Target, a guanylate kinase from an unclassified Elusimicrobiota bacterium: MKNKGLLIVISAPSGAGKSTLCDTIIARNRNFRRSISCTTRPPRPGEKNGRDYYFLSKQKFQSLIRSGGLVEWAVVHGNYYGTPKAPLKKNIALGRDVILNIDVQGGFSVKKHFNNSVLIFVMAPSFKDLEKRLKGRGQDSEEVIRRRLLNAKNEIACLKKYEYLVINDKLNRAALEIEAIILAEHRRVRNISNTSFKK

Starting minibinder: GEERRRRRERARELRREYREARRNYREARRALRRAERASRRSPDDPSLRDLYLMAQRDYLRQRTKKYAAPYTWLIELLAQ

Predicted complex (target, then binder):
Amino acid sequence: MKNKGLLIVISAPSGAGKSTLCDTIIARNRNFRRSISCTTRPPRPGEKNGRDYYFLSKQKFQSLIRSGGLVEWAVVHGNYYGTPKAPLKKNIALGRDVILNIDVQGGFSVKKHFNNSVLIFVMAPSFKDLEKRLKGRGQDSEEVIRRRLLNAKNEIACLKKYEYLVINDKLNRAALEIEAIILAEHRRVRNISNTSFKK
Amino acid sequence: GEERRRRRERARELRREYREARRNYREARRALRRAERASRRSPDDPSLRDLYLMAQRDYLRQRTKKYAAPYTWLIELLAQ
Repeated sequence: MKNKGLLIVISAPSGAGKSTLCDTIIARNRNFRRSISCTTRPPRPGEKNGRDYYFLSKQKFQSLIRSGGLVEWAVVHGNYYGTPKAPLKKNIALGRDVILNIDVQGGFSVKKHFNNSVLIFVMAPSFKDLEKRLKGRGQDSEEVIRRRLLNAKNEIACLKKYEYLVINDKLNRAALEIEAIILAEHRRVRNISNTSFKK
Repeated sequence: GEERRRRRERARELRREYREARRNYREARRALRRAERASRRSPDDPSLRDLYLMAQRDYLRQRTKKYAAPYTWLIELLAQ
């Protein structure tokens, strides 16, 4: 019996080490895949289509919007960015777990479209440590610090709606916790399929 | 006065929420330890392994609630 993969959303406030953590778990687990976003911005030197982004024309991107081909999208500095549904569906059908390194609003959109997806929020070990990272070395303006605290407040308010919190104190420990969450979620989904809706 | 009373009432509410989250977290942690021990005693029993995984899931979910409560409190204090 072939088990489908899961979509694993990892969201974090700035400074929580989300990107390194995602890279670590993908490198440790050959069954994991990184979600590759679509964008309309041109590739930078060294970027490759299908690896860093799917680089699309504005027309093609807008076609995906109209057809419902994106789970989420936004405009950032005049360019479109979005998460395409088709590669996600293909990977989960092949039994691959897909890591989506996206913000909490994107995570809510993924959960709406894929009800078995897993929402994980990554946080620094304490709010005092996060506050230090947000304030820097005292060279940032009061306005920059206030904006960072407001952003952290908004993201932490969404934490109550996320399913899991992982504290990124030690990278290996945080990675093991995420891997344990994924294993348990696979088992939960398999148990529901076996008892409720299996033929 | 009135402003001080509102802040005290909100602080009491958040403290109650935190105490409840801590209690649930400790109960989930104890349940996880019991399920882990049972699974280790019978490592080939798939039902006990499933129970351990589900207890681990519940533990991590309750830990999430425990951590969320004090962050809400700290952010409200910093916003004052």

The site was a stretch of target helices and strands, met by the binder's second helix. At one end lay the target's Leu183, Ala184, Arg187 and Arg188; in the middle, a strand carrying Tyr164 and Leu165, near Glu177 and Glu185; and at the other end, a nonpolar patch around Phe127 and Ile156. Residues numbered up to 80 here are the binder's, and higher ones are the target's. Every structure and binding effect described was computed, and none was measured.

The first candidate combined Tyr67 to Trp with Ala79 to Ser, and it was predicted to bind better than the start. Trp67 lay against the target's Leu165 and Ile167, as the tyrosine had, while Ser79 gave up a faint contact with Lys153. The larger ring may have covered those nonpolar side chains more fully, but neither substitution was tested alone. Both were carried forward in the running best.

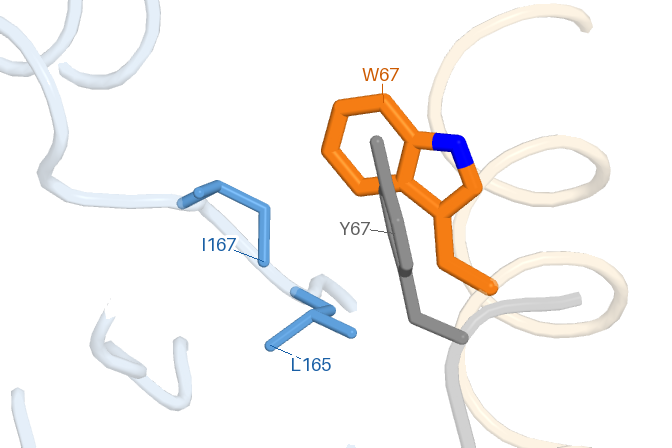
Tyr67 to Trp beside Leu165 and Ile167, with the old side chain in gray, the new one in orange and target residues in blue. The close-ups each come from a single predicted structure, whose polar contacts are dashed; the text counts only contacts that most of the models share.

Arg57 to Glu gave a large predicted loss and was dropped. The arginine had hydrogen-bonded to the target's Tyr164, formed a salt bridge with Glu185, and rested against Ala184 and Arg188. With glutamate, the binder could not be placed reliably. Reversing the charge presumably turned the attraction to Glu185 into repulsion.

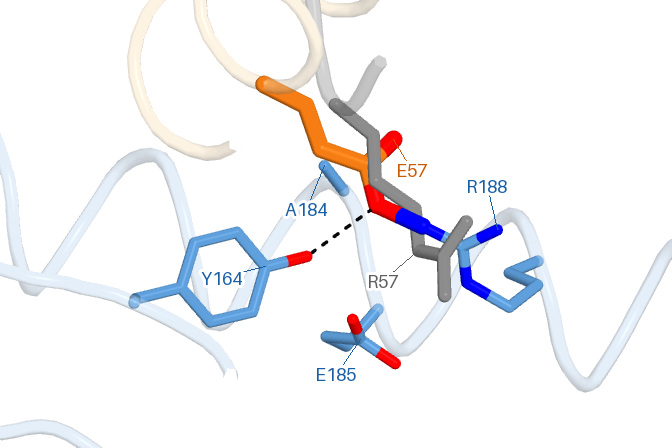
Arg57 to Glu, with the target's Tyr164, Ala184, Glu185 and Arg188.

Arg57 to Leu also ranked far lower, again without a dependable binding geometry, and was discarded. Leucine is uncharged, so repulsion could not account for both results. More likely, the position needed arginine's reach and its polar bonds to Tyr164 and Glu185, despite the like charge of Arg188 nearby.

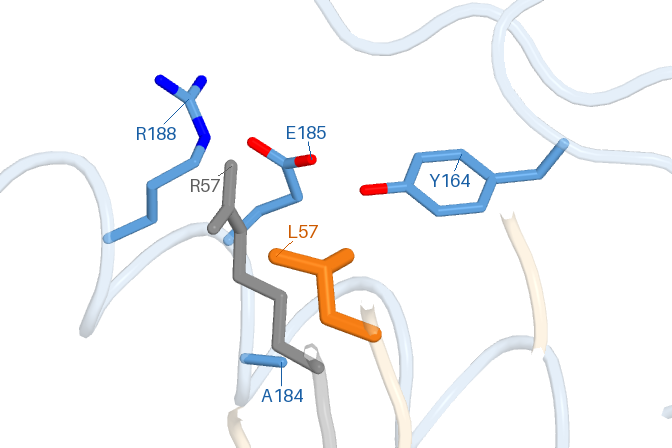
Arg57 to Leu, shown against Tyr164, Ala184, Glu185 and Arg188 of the target.

With Pro70 to Ala, the binder was predicted to bind far more tightly. The proline had made no lasting contact, and the alanine only grazed the target's Glu131 and Leu134. Its neighbors gained more: Trp67 reached Phe127, and Leu74 reached Leu130 and Leu134. Proline lacks a backbone NH and tends to kink a helix, so removing it probably let this stretch settle onto the target. This became the running best.

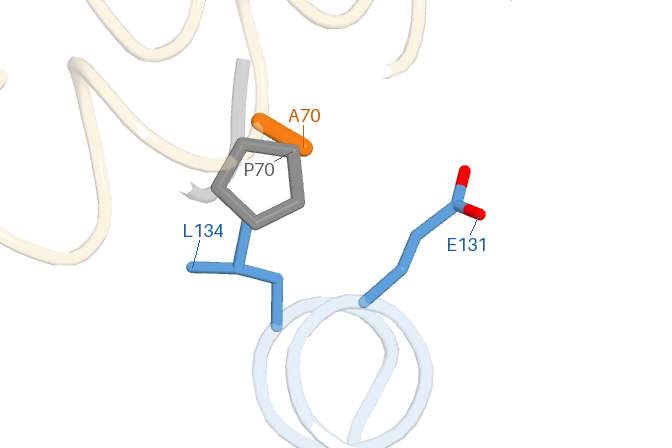
Pro70 to Ala near the target's Glu131 and Leu134, with the old binder laid onto the new pose.

The predicted effect of Met54 to Glu together with Thr64 to Met was negative, and neither was kept. Met54 had lain across the target's Ala184, Arg187 and Arg188, whereas the glutamate held no contact, even with those arginines available. Met64 spread onto Leu159, Tyr162 and Glu163 but lost the hydrogen bond that Thr64 had made to the Leu165 backbone. Either change could have been costly.

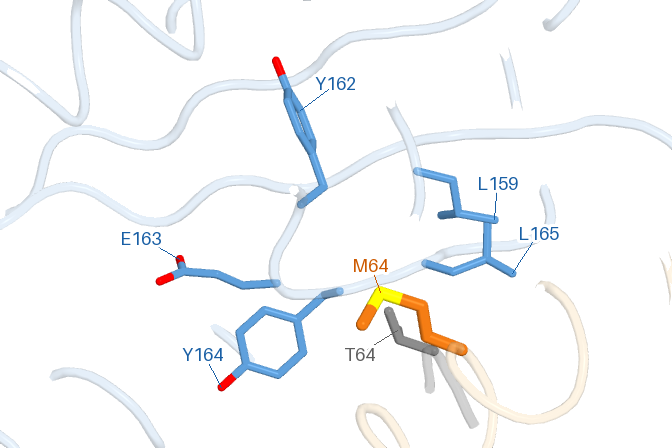
Thr64 to Met, with target residues Leu159, Tyr162, Glu163, Tyr164 and Leu165.

Trp73 to Tyr ranked about level with the running best and was not adopted. The smaller ring lost its contact with the target's Leu134, as did the binder's Leu74. New hydrogen bonds, from Tyr71 to the Lys128 backbone and from Thr72 to Lys160, may have compensated.

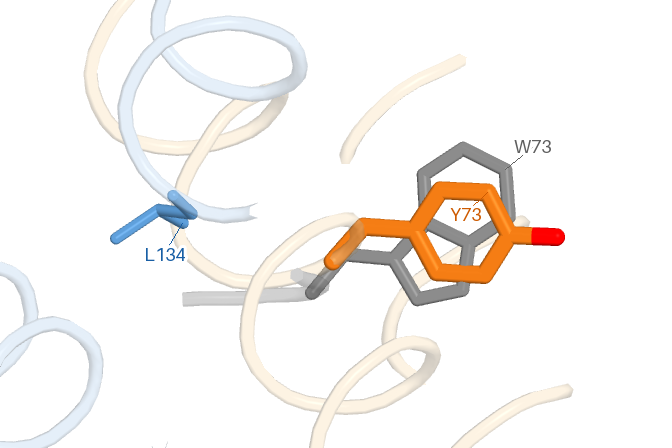
Trp73 to Tyr next to the target's Leu134.

Pairing Gln56 to Met with Thr64 to Met left predicted binding about the same, so the running best stood. Position 56 only brushed the target's Ala180 with either side chain. Met64 again traded its hydrogen bond for wider contact, now including Phe121. Its tolerance here pointed to Met54 to Glu as the likelier cause of the earlier loss, though that substitution was never isolated.

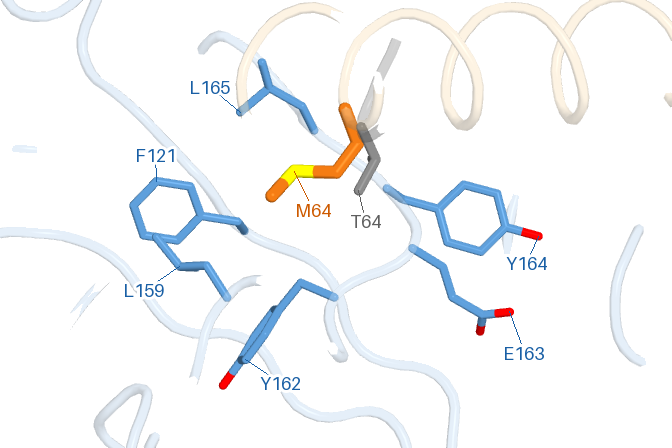
Thr64 to Met among the target's Phe121, Leu159, Tyr162, Glu163, Tyr164 and Leu165.

A candidate carrying Tyr18 to Gln and Tyr71 to Arg was predicted to bind far worse and was set aside. Tyr18, on the first helix, lost only light contacts with the target's Glu131 and Lys135. Tyr71 had sat against Phe127, Leu130 and Leu159, and the arginine kept none of them. The binder shifted, and Trp67 and Leu74 lost nonpolar contacts too. A charge facing this oily patch seemed the likelier problem, but the pairing left that unproven.

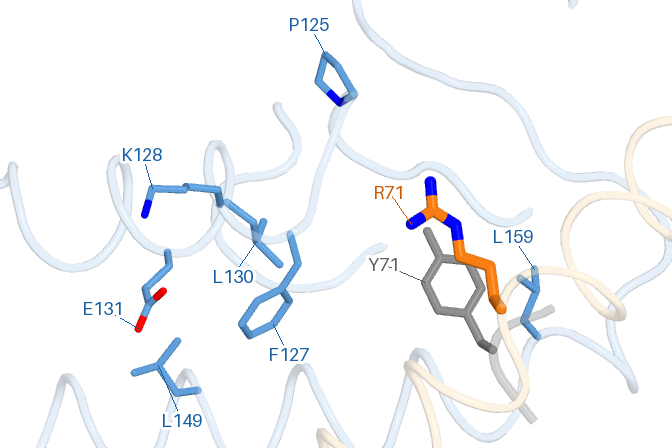
Tyr71 to Arg, with nearby target residues including Phe127, Leu130 and Leu159.

Leu60 to Lys brought a large predicted loss and went no further. The leucine had nestled against the target's Tyr164 and Ile181; with lysine, no trustworthy complex emerged. Burying a charge there probably cost more than nearby Glu177 could repay.

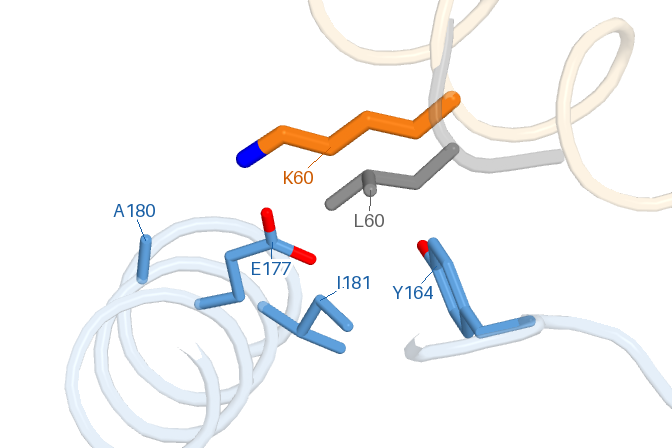
Leu60 to Lys, with Tyr164, Glu177, Ala180 and Ile181 of the target.

Tyr71 to Trp made no appreciable difference to the ranking, and tyrosine stayed. The tryptophan still touched the target's Phe127 and Leu130, exchanging Leu159 for Ile156. The patch apparently accepted either aromatic ring.

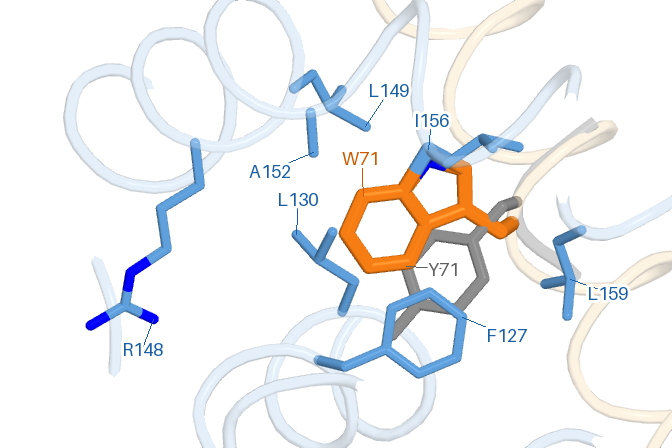
Tyr71 to Trp, with target residues including Phe127, Leu130, Ile156 and Leu159.

For Ala70 to His, the predicted effect was neutral, and alanine was retained. Histidine reached the target's Phe127, while the binder's Leu74 lost Leu130. That such different side chains fared alike suggested that the earlier gain had come mainly from removing proline.

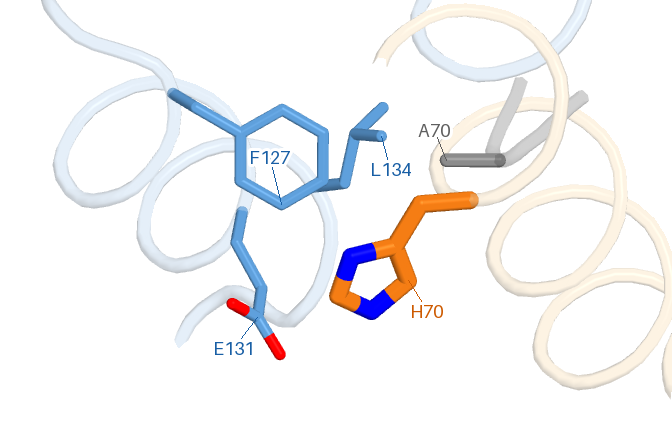
Ala70 to His near the target's Phe127, Glu131 and Leu134.

Thr72 to Val was predicted to bind about as well as the running best and was not taken up. Valine firmed up a marginal contact with the target's Lys160, but swapping a hydroxyl for a methyl beside that flexible side chain seemed to matter little.

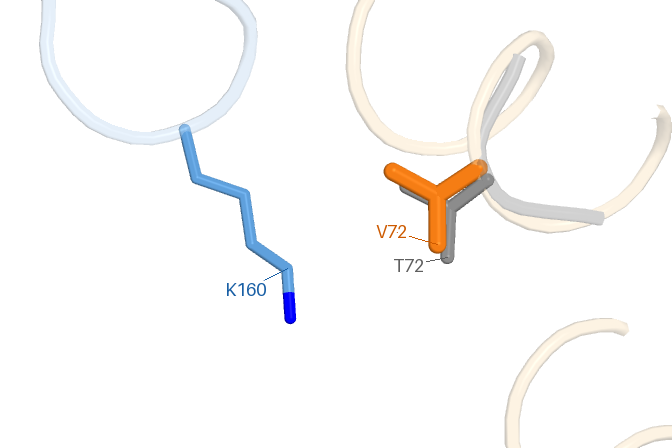
Thr72 to Val beside the target's Lys160.

With Arg63 to Gln, the binder was predicted to bind more weakly, so arginine remained. Glutamine preserved the hydrogen bond to the target's Leu165 backbone but could not form the salt bridge with Glu177. The missing charge pair was the simplest explanation, although Met54 also lost its contacts with Arg187 and Arg188.

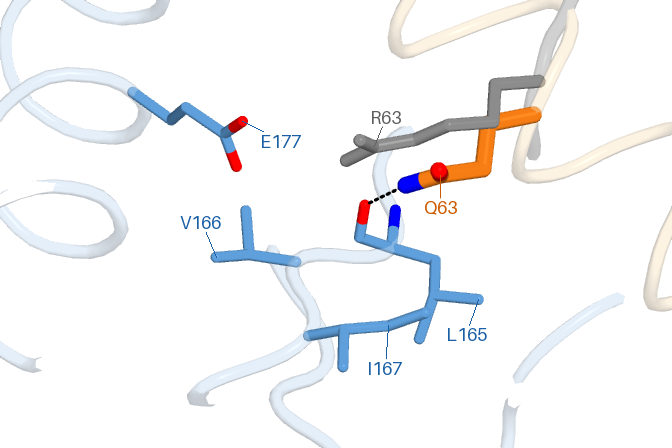
Arg63 to Gln, with the target's Leu165, Val166, Ile167 and Glu177.

Leu53 to Ile ranked higher and became the running best. In the preceding design, the leucine had touched only the target's Leu183; isoleucine added Ala184 and Arg187. Its branch close to the backbone may have suited that helix surface better. Contacts also changed farther away, with Leu78 gaining Glu142 and Trp67 losing Phe127, so the benefit was not necessarily all local.

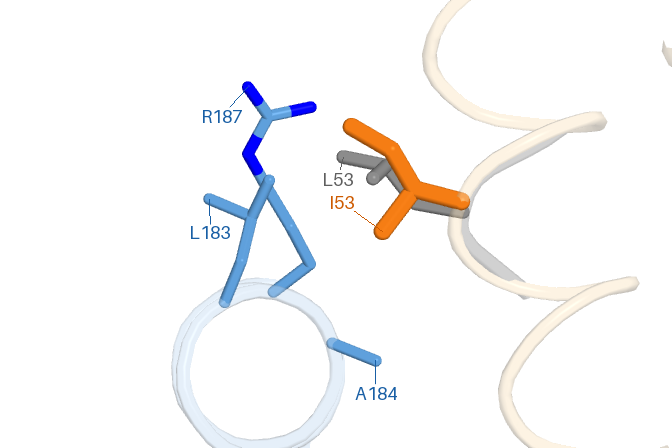
Leu53 to Ile against the target's Leu183, Ala184 and Arg187.

Ile75 to Val produced neither a predicted gain nor a loss, and was left out. The shorter side chain kept the target's Ile156 and touched Lys153 instead of Leu149. The binder moved, bringing Trp67 onto Phe127 and Leu130 while Tyr18 and Lys66 came away from Glu131, an apparently even trade.

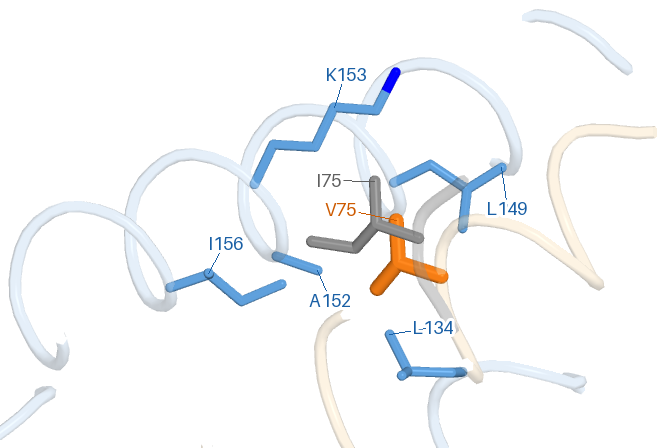
Ile75 to Val, with target residues including Leu149, Lys153 and Ile156.

Leu51 to Ala combined with Ile75 to Val likewise ranked about the same and was not kept. Position 51 had no persistent target contact before or after, and the valine's contacts and the binder's movement resembled those of the single substitution. The bulk of Leu51 therefore seemed dispensable for predicted binding.

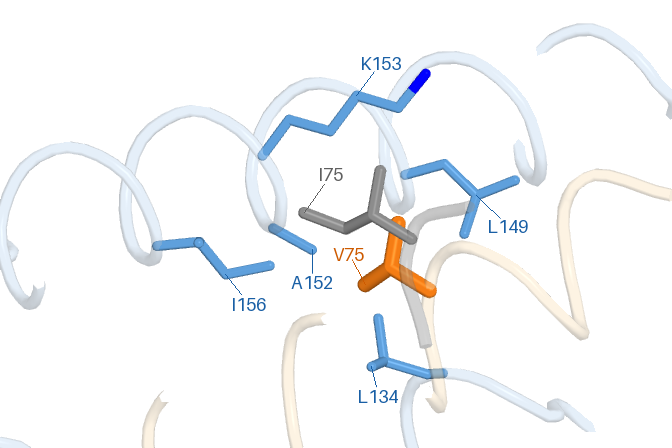
Ile75 to Val in the paired candidate, near the target's Leu134, Leu149, Ala152, Lys153 and Ile156.

Ala11 to Leu left predicted binding essentially unchanged and was passed over. Neither side chain at this first-helix position engaged the target. The binder nevertheless shifted, again losing contacts with Glu131 as Trp67 met Phe127, a movement the contacts did not explain.

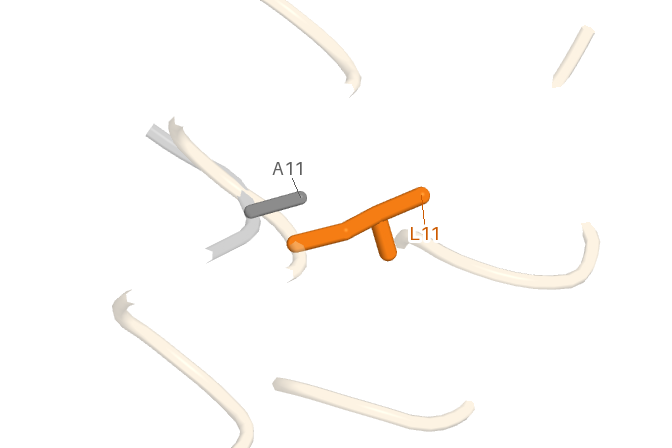
Ala11 to Leu, with no target residue close enough to be drawn.

Arg49 to Glu ranked level with the running best, which stayed in place. The substitution replaced a like-charge encounter with the target's Arg187 by a salt bridge. That looked favorable, but surrounding water may have screened both interactions at this edge of the site.

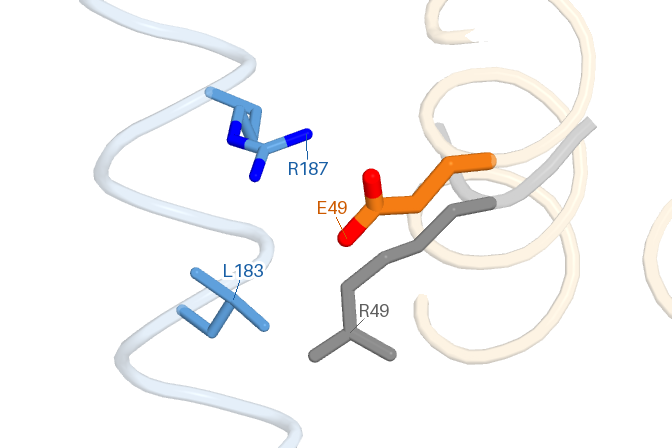
Arg49 to Glu, with the target's Leu183 and Arg187.

The best design overall carried Leu53 to Ile, Tyr67 to Trp, Pro70 to Ala and Ala79 to Ser. It was predicted to bind far better than the start, with a confidently modelled interface.

Final sequence: GEERRRRRERARELRREYREARRNYREARRALRRAERASRRSPDDPSLRDLYIMAQRDYLRQRTKKWAAAYTWLIELLSQ

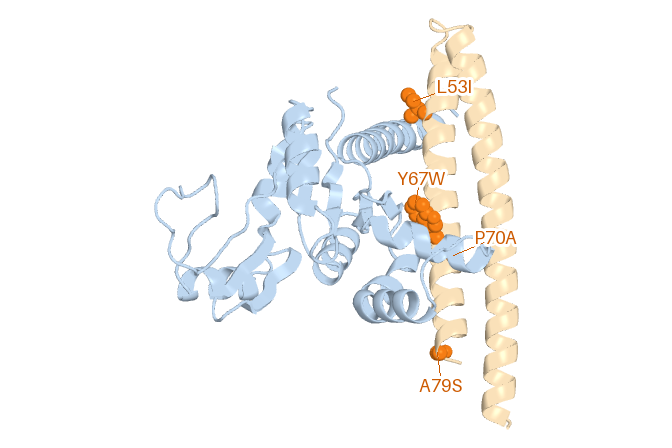
The whole final complex, with the target in pale blue, the binder in pale orange and side chains that differ from the start as orange spheres.

For this target, the predictions favored a proline-free helix combining nonpolar packing with well-placed arginines. The central positions called for arginine at 57, meeting the target's Tyr164 and Glu185; leucine at 60, against Tyr164 and Ile181; and arginine at 63, paired with Glu177. Toward the Arg187 end, isoleucine was preferred at 53, and methionine looked safer than glutamate at 54.

At the other end, the favored arrangement put tryptophan at 67 over the target's Leu165 and Ile167, though that gain was shared with Ser79, and an aromatic ring at 71 against Phe127 and Leu130. Leu74 and Leu78, never varied, extended the nonpolar face to Ile145 and Leu149. The predictions argued against proline at 70, losing either arginine at 57 or 63, lysine at 60 and, less certainly, arginine at 71. The substitutions tried at 11, 49, 51, 56, 72, 73 and 75 appeared to be tolerated but offered no predicted advantage.